How a nanobody reads a lysine-rich helix and loop: substitutions on a binder to an SseB N-terminal domain protein

The surface covered here is a loop running into a helix, plus part of the next helix, on the SseB protein N-terminal domain-containing protein from Thomasclavelia. It mixes many positive charges with greasy patches and a few acids. The binder is a nanobody. Structures and binding effects alike are computed here, not measured in a laboratory.

Target sequence: MIYNYQNNNDLDSLRDILEYLKSNPVYIITKIKISKKRLLTLSKDEIKFLLENPVSIDNKLYFSIFSKKVSKYCLELKLIDYLKLMKKLNVNAIVIDHNLESRLFLSKDTIEYLKYIIAFK
Starting nanobody sequence: QVQLVESGGGLVQAGGSLRLSCAASGFTDSDGVMRWYRQAPGKEREWVAAILVANDYPYYADSVKGRFTISRDNAKNTVYLQMNSLKPEDTAVYYCNVQEPTGESSAIDYWGQGTQVTVSA

Folding the sequences together gives this model.
Amino acid sequence: MIYNYQNNNDLDSLRDILEYLKSNPVYIITKIKISKKRLLTLSKDEIKFLLENPVSIDNKLYFSIFSKKVSKYCLELKLIDYLKLMKKLNVNAIVIDHNLESRLFLSKDTIEYLKYIIAFK
Amino acid sequence: QVQLVESGGGLVQAGGSLRLSCAASGFTDSDGVMRWYRQAPGKEREWVAAILVANDYPYYADSVKGRFTISRDNAKNTVYLQMNSLKPEDTAVYYCNVQEPTGESSAIDYWGQGTQVTVSA
């Protein structure tokens, strides 16, 4: 745990992360090659079989995203896409790059704030 | 127009096997999914198995995993459900379903008329 926004109260780091999420695609791991269109129209139960999401860390559920490709099978998503998946999976927190020392956790409150600021564009 | 015709249902003793077939006509979408559902008297329809058309990737509900196998014959546009080690609780009308994505988050479902499977103790 080299970096933890919540513990350090680093508002510049949070702002940079939220701007990154607004402006850039992220990646999710899939068990097989699958199109975004196909994935987004499957049921909640089917999606669970096809994604390695959500992940459980310290008895909390997170939607796992990556800033770069990390697997043979991964799908590029924009903010609106993974917010839809999070809603369908009933998950409201994010972990970014959980396989790295620099992994970052975004709480429910942070994600609600992100949704709020994108709604005022 | 997509039409689905199920066949292969019948009466079988517990421990026996049956193979269901669903012939699909008018279906050409490589991004589709073909599924089996079942409905016992007085119960809600439940998902049993699915296969992704693009790569023939099968996946199953926990209650049938290891006993049932879904497969597809691409040339005949037909999906099969091989049901082994049948139990009385597998007694139901089995429905074929095909789903085609129509947009970013929307899809159309097609349903067959069903075929009865009865497993006697």

Nanobody residues are numbered straight along the chain, not by an antibody scheme. On the target, K31 to S35 and L42 to S43 are loop; K36 to T41 and D45 to L50 are helical. In the starting model, CDR1 meets S35, R38 and E46, CDR2 reaches I32, E46, F49 and L50, and CDR3 lies along K36 to T41. Each design changes the best design so far, and replaces it only if predicted to bind better.

1. The first design combines L52F in CDR2 with Q99M in CDR3. It scores far below the starting design, which stays the best so far. L52 packs against the target's R38, and Q99 hydrogen-bonds to R38 through both backbone and side chain. The model gives no trustworthy placement for the new pair. Methionine cannot replace the polar side-chain bond, which may contribute, but the two substitutions can't be separated.

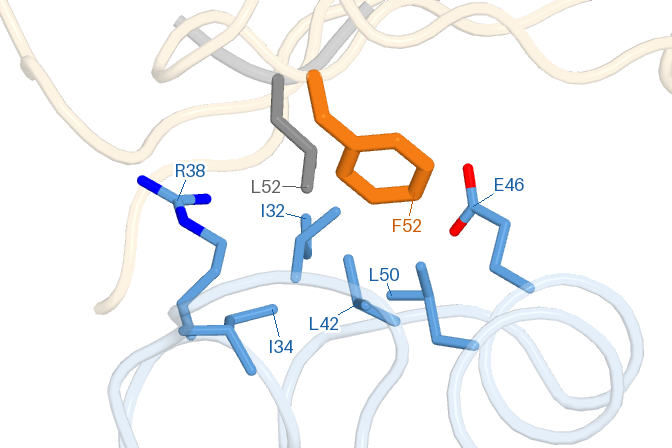
Close-up of L52F, with the old side chain in gray, the new one in orange and target residues in blue, including I32, I34, R38 and L50. Here and below, any dashes link polar atoms that lie close in one sampled model; only those that persist from model to model count as bonds in the text.

2. Next is T102D in CDR3. The model sees almost no change in affinity, so the starting design remains the reference. T102 only grazes the target's K37, and D102 makes no lasting contact with the target at all. An acid near a lysine might look attractive, but a side chain that doesn't engage the surface probably has little to offer either way.

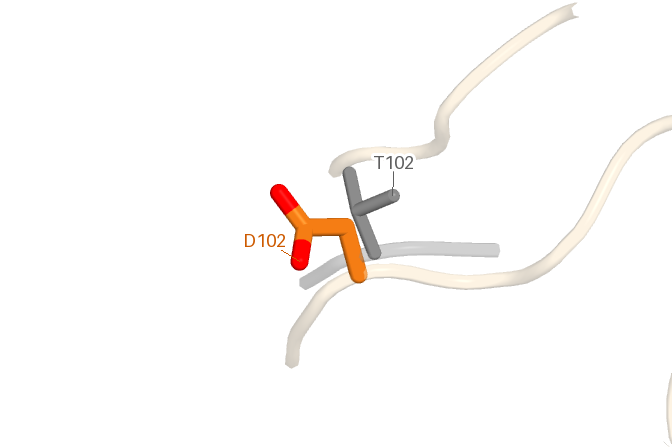
Close-up of T102D, where no target residue is close enough to be drawn.

3. Y57R changes the middle of CDR2. It is expected to reduce affinity severely, and is not kept. Y57 lies against I32 and L50 of the target, a greasy spot flanked by K31 and K33. The model can't place R57 with confidence. A likely reason is charge: arginine brings another positive group to a place that offers grease and lysines.

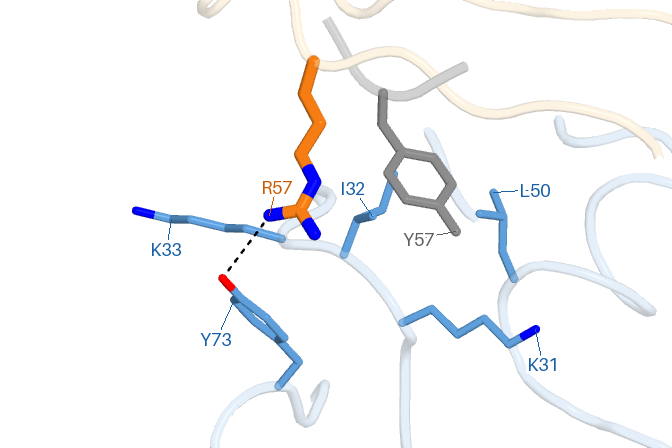
Close-up of Y57R, with target residues K31, I32, K33, L50 and Y73.

4. D31Y is in CDR1. This design is much less likely to bind, by the model, and the starting design stands. The D31 side chain hydrogen-bonds to the target's S35, while its backbone bonds to R38. No reliable pose is returned for Y31, so its contacts can't be compared. Tyrosine is bulkier and lacks the negative charge that suits a neighborhood containing K37 and R38, which may be the problem.

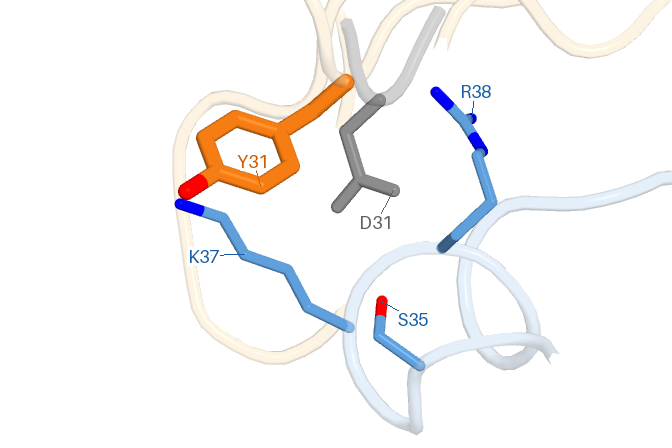
Close-up of D31Y, with target residues S35, K37 and R38.

5. P101W puts a large aromatic ring in CDR3. It scores below the best design so far, clearly though not drastically, and is dropped. P101 packs on K37 and R38 of the target; W101 packs on K37 and T41 instead. Around it, the Q99 backbone bond to R38 and the S105 bond to K84 disappear, while the Q99 side chain picks up the backbone of T41. E104 also moves away from the like-charged D81. The bulk of tryptophan probably disturbs the rest of the loop.

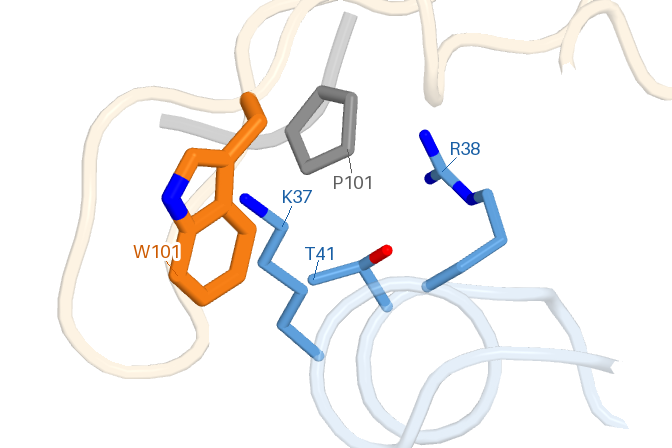
Close-up of P101W, with target residues K37, R38 and T41.

6. Y57S returns to the CDR2 tyrosine, this time with a small side chain. It is expected to hurt badly, and the starting design is retained. Y57 covers the target's I32 and L50; S57 has no confident placement in the model. Serine is neutral, so added charge can't be the explanation here. More likely, it is too small and polar to cover that greasy patch as tyrosine does.

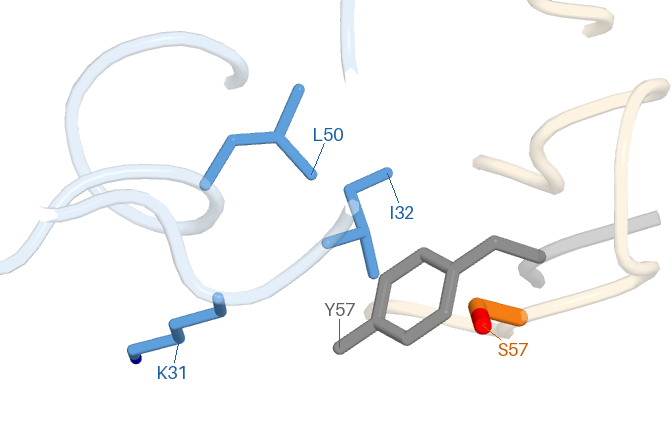
Close-up of Y57S, with target residues K31, I32 and L50.

7. D31Q swaps the CDR1 acid for a neutral, polar side chain. The prediction is a plain loss of affinity, so D31 stays. Q31 keeps the backbone hydrogen bond to the target's R38, but the side-chain bond to S35 is gone. Glutamine can still form hydrogen bonds, so the missing negative charge, near K37 and R38, may matter as well.

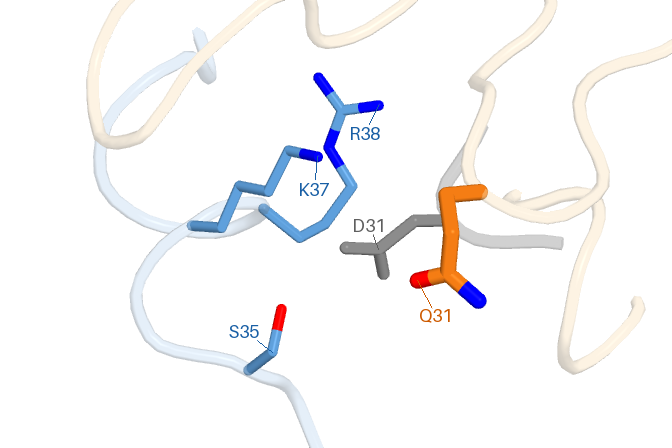
Close-up of D31Q, with target residues S35, K37 and R38.

8. R35Q + G103S pairs a CDR1 substitution with one in CDR3. This design ranks far lower than the best so far, and neither change is carried forward. R35 forms a salt bridge with the target's E46, despite sitting near the like-charged R38; G103 scarcely meets K37. Neither new residue gets a dependable pose. Glutamine can't form that salt bridge, a plausible cause, though the pairing leaves the share of G103S open.

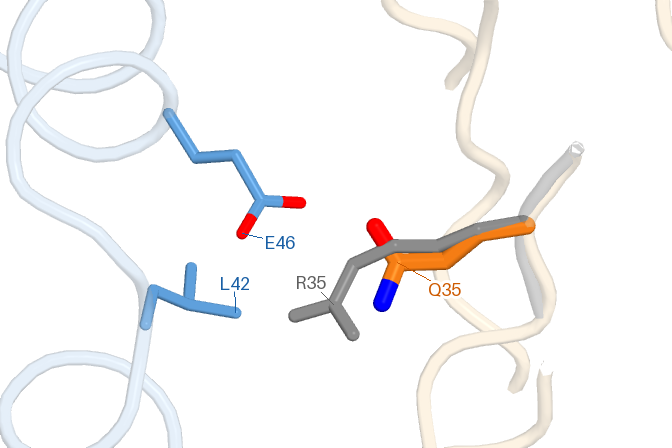
Close-up of R35Q, the variant laid onto the earlier design's pose, with target residues L42 and E46.

9. D31T tries a smaller polar side chain in CDR1. It is less likely to bind, by the model, and the starting design holds its place. As with glutamine, the backbone bond to the target's R38 survives while the side-chain bond to S35 is lost. The N55 side chain also loses its bond to the backbone of K33. Threonine, too, lacks aspartate's charge, which fits the earlier results at this position.

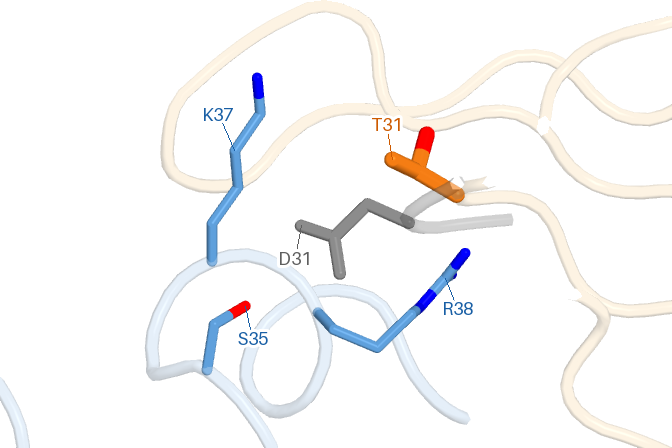
Close-up of D31T, with target residues S35, K37 and R38.

10. Y59M + E104M places methionine in both CDR2 and CDR3. It is expected to enhance affinity, and becomes the best design so far. Y59 bonds to the target's E46 and packs on E46 and F49; M59 gives up the bond but also reaches L50. E104 has a salt bridge with K36 but sits near the acid D81; M104 packs on K36, K37 and L40. Several hydrogen bonds vanish elsewhere, including D31 to S35, while D31, V33 and W47 gain packing. Flexible, greasy side chains may suit this surface, but the gain belongs to the pair.

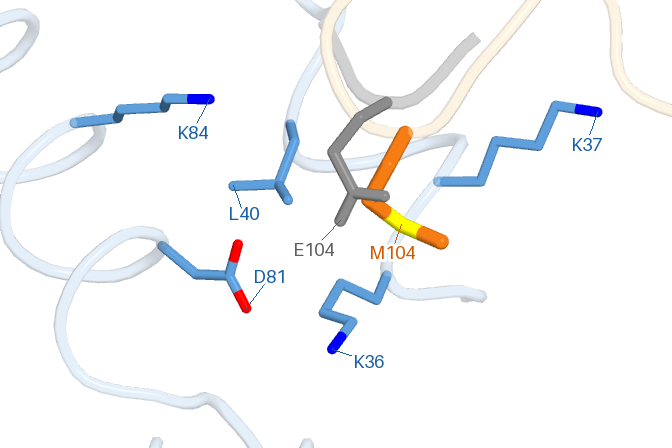
Close-up of E104M, with target residues K36, K37, L40, D81 and K84.

11. L52Y + Y57M, built on the two methionines, alters CDR2 twice. It scores below the best design so far, and both residues revert. Y52 packs on the target's I32, I34 and R38, which L52 hardly meets. M57, however, keeps only I32, where Y57 also covers F49 and L50. M104 loses its packing on K36, even as D29 gains a salt bridge with R38. The reduced cover at position 57 may outweigh the gains, but the two effects are not isolated.

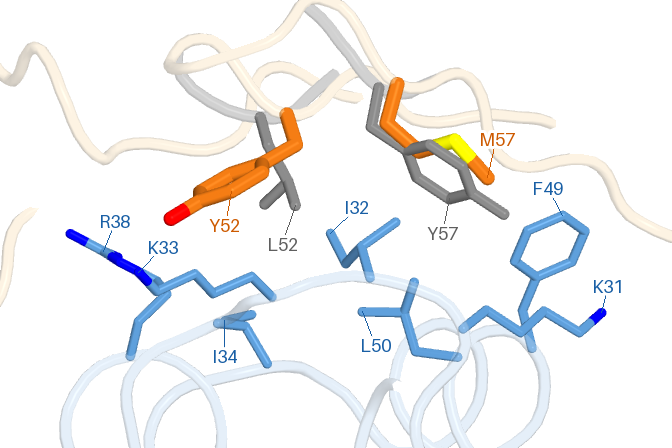
Close-up of L52Y and Y57M, with target residues K31, I32, I34, R38, F49 and L50.

12. A107Y enlarges a small residue near the end of CDR3. Affinity is predicted to stay about level, so the substitution is not adopted. A107 packs on the target's T41 alone, whereas Y107 spreads over K37, R38 and T41. In exchange, D31 and V33 lose packing on R38, and V33 also leaves L42. The larger ring seems to trade contacts with CDR1 instead of adding to them.

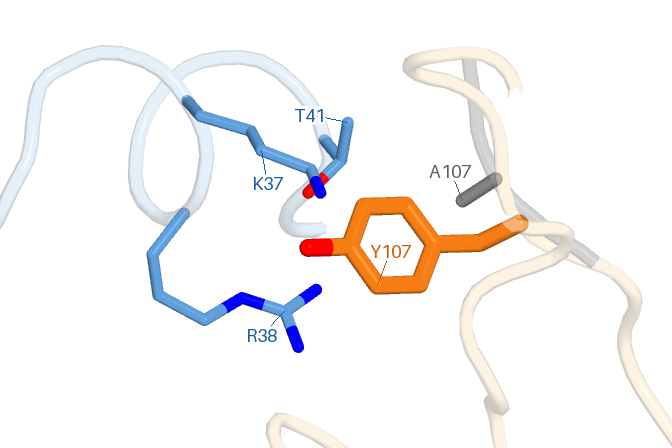
Close-up of A107Y, with target residues K37, R38 and T41.

13. Q99N shortens a polar CDR3 side chain. It scores above the best design so far and takes its place. The Q99 side chain bonds to the target's R38 and to the backbone of T41. N99 bonds to R38 through both side chain and backbone. D31 regains its bond to S35, although V33 loses packing on R38 and Y57 on F49. Asparagine keeps the polar group on a shorter stem, which may fit better here.

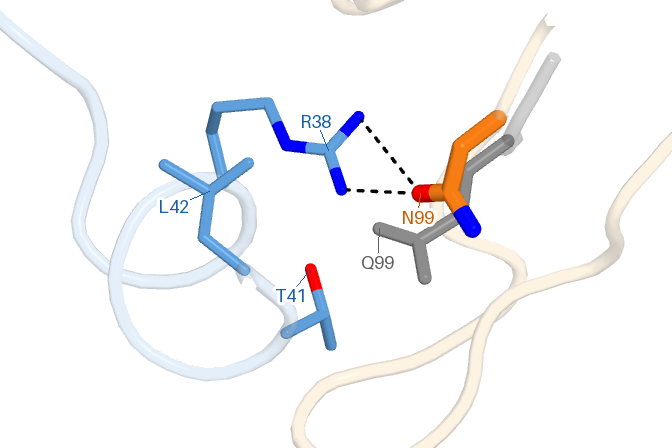
Close-up of Q99N, with target residues R38, T41 and L42.

14. M104F replaces a CDR3 methionine with an aromatic ring. It is expected to reduce affinity, and M104 is kept. M104 packs on K36, K37 and L40 of the target; F104 still meets K36 and L40 but loses K37. Both side chains are greasy, so the difference may lie in shape: phenylalanine is stiffer and may follow the long lysine side chains less well.

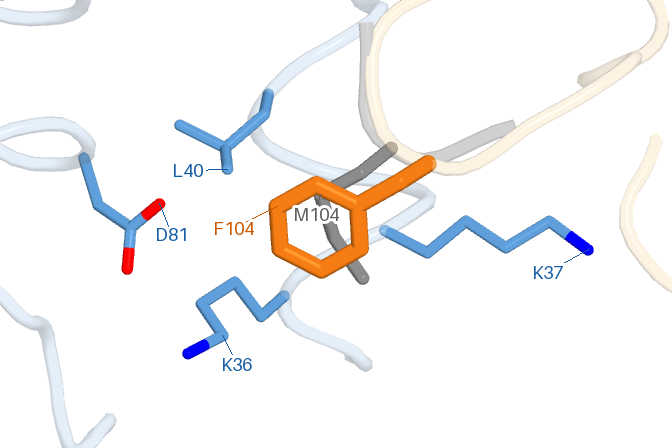
Close-up of M104F, with target residues K36, K37, L40 and D81.

15. Y57H keeps an aromatic ring in CDR2 but makes it smaller and more polar. The model finds it neither helpful nor harmful to any real degree, and Y57 stays. H57 holds on to the target's I32 but loses L50, while the N55 side chain gains a bond to the backbone of K33. Keeping a ring on I32 may explain why this swap is tolerated.

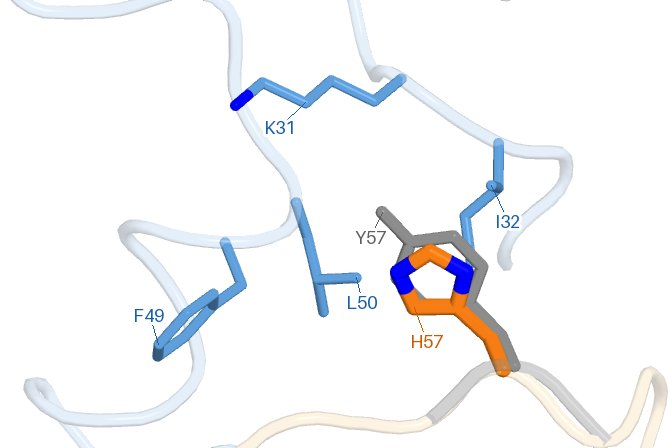
Close-up of Y57H, with target residues K31, I32, F49 and L50.

16. M59W + S105L changes CDR2 and CDR3 together. It is expected to hurt severely, and neither substitution is retained. M59 packs on the target's E46, F49 and L50, while S105 makes only marginal contact with T41 and K84. Neither W59 nor L105 has a confident pose, so the contacts can't explain the drop. Tryptophan's size may be too much for this site, but L105 could equally be involved.

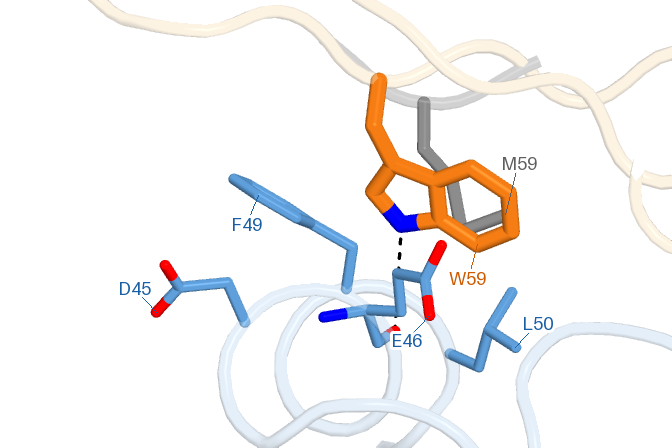
Close-up of M59W, with target residues D45, E46, F49 and L50.

The best design overall is therefore the one reached with Q99N, which carries Y59M, E104M and Q99N. It is predicted to bind far better than the starting design, with moderate confidence in its modelled interface.

Final nanobody sequence: QVQLVESGGGLVQAGGSLRLSCAASGFTDSDGVMRWYRQAPGKEREWVAAILVANDYPMYADSVKGRFTISRDNAKNTVYLQMNSLKPEDTAVYYCNVNEPTGMSSAIDYWGQGTQVTVSA

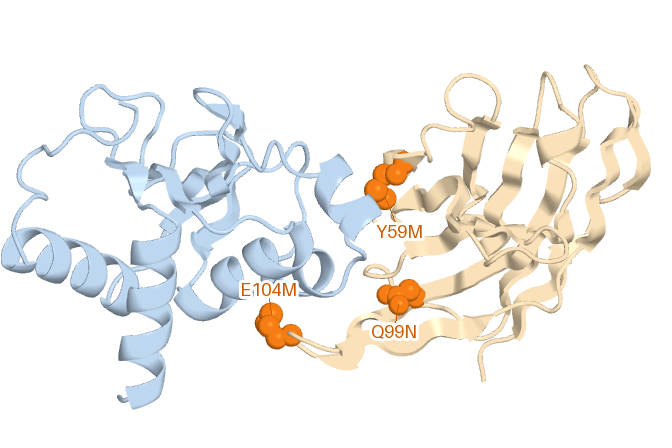
The whole final complex, with the target in pale blue, the binder in pale orange and the side chains that differ from the start as orange spheres.

What does this target want from a binder? The predictions favor an acid at position 31, facing S35 and R38: tyrosine, glutamine and threonine all score lower. Position 57 wants a ring over I32, ideally reaching L50; histidine is tolerated, but arginine and serine are not, and methionine was tried only alongside L52Y. At 104, methionine along K36, K37 and L40 is favored over phenylalanine. Its advantage over glutamate, like that of M59 over tyrosine, rests on a paired change. At 99, a short polar side chain that bonds to R38 looks best. R35 is worth keeping for its salt bridge with E46, though its loss was tested only in a pair. P101 is preferred to tryptophan, while 102 and 107 seem forgiving. Above all, the predictions advise against adding positive charge beside the lysines, leaving the I32 and L50 patch uncovered, or expecting a bigger ring to raise the predicted affinity.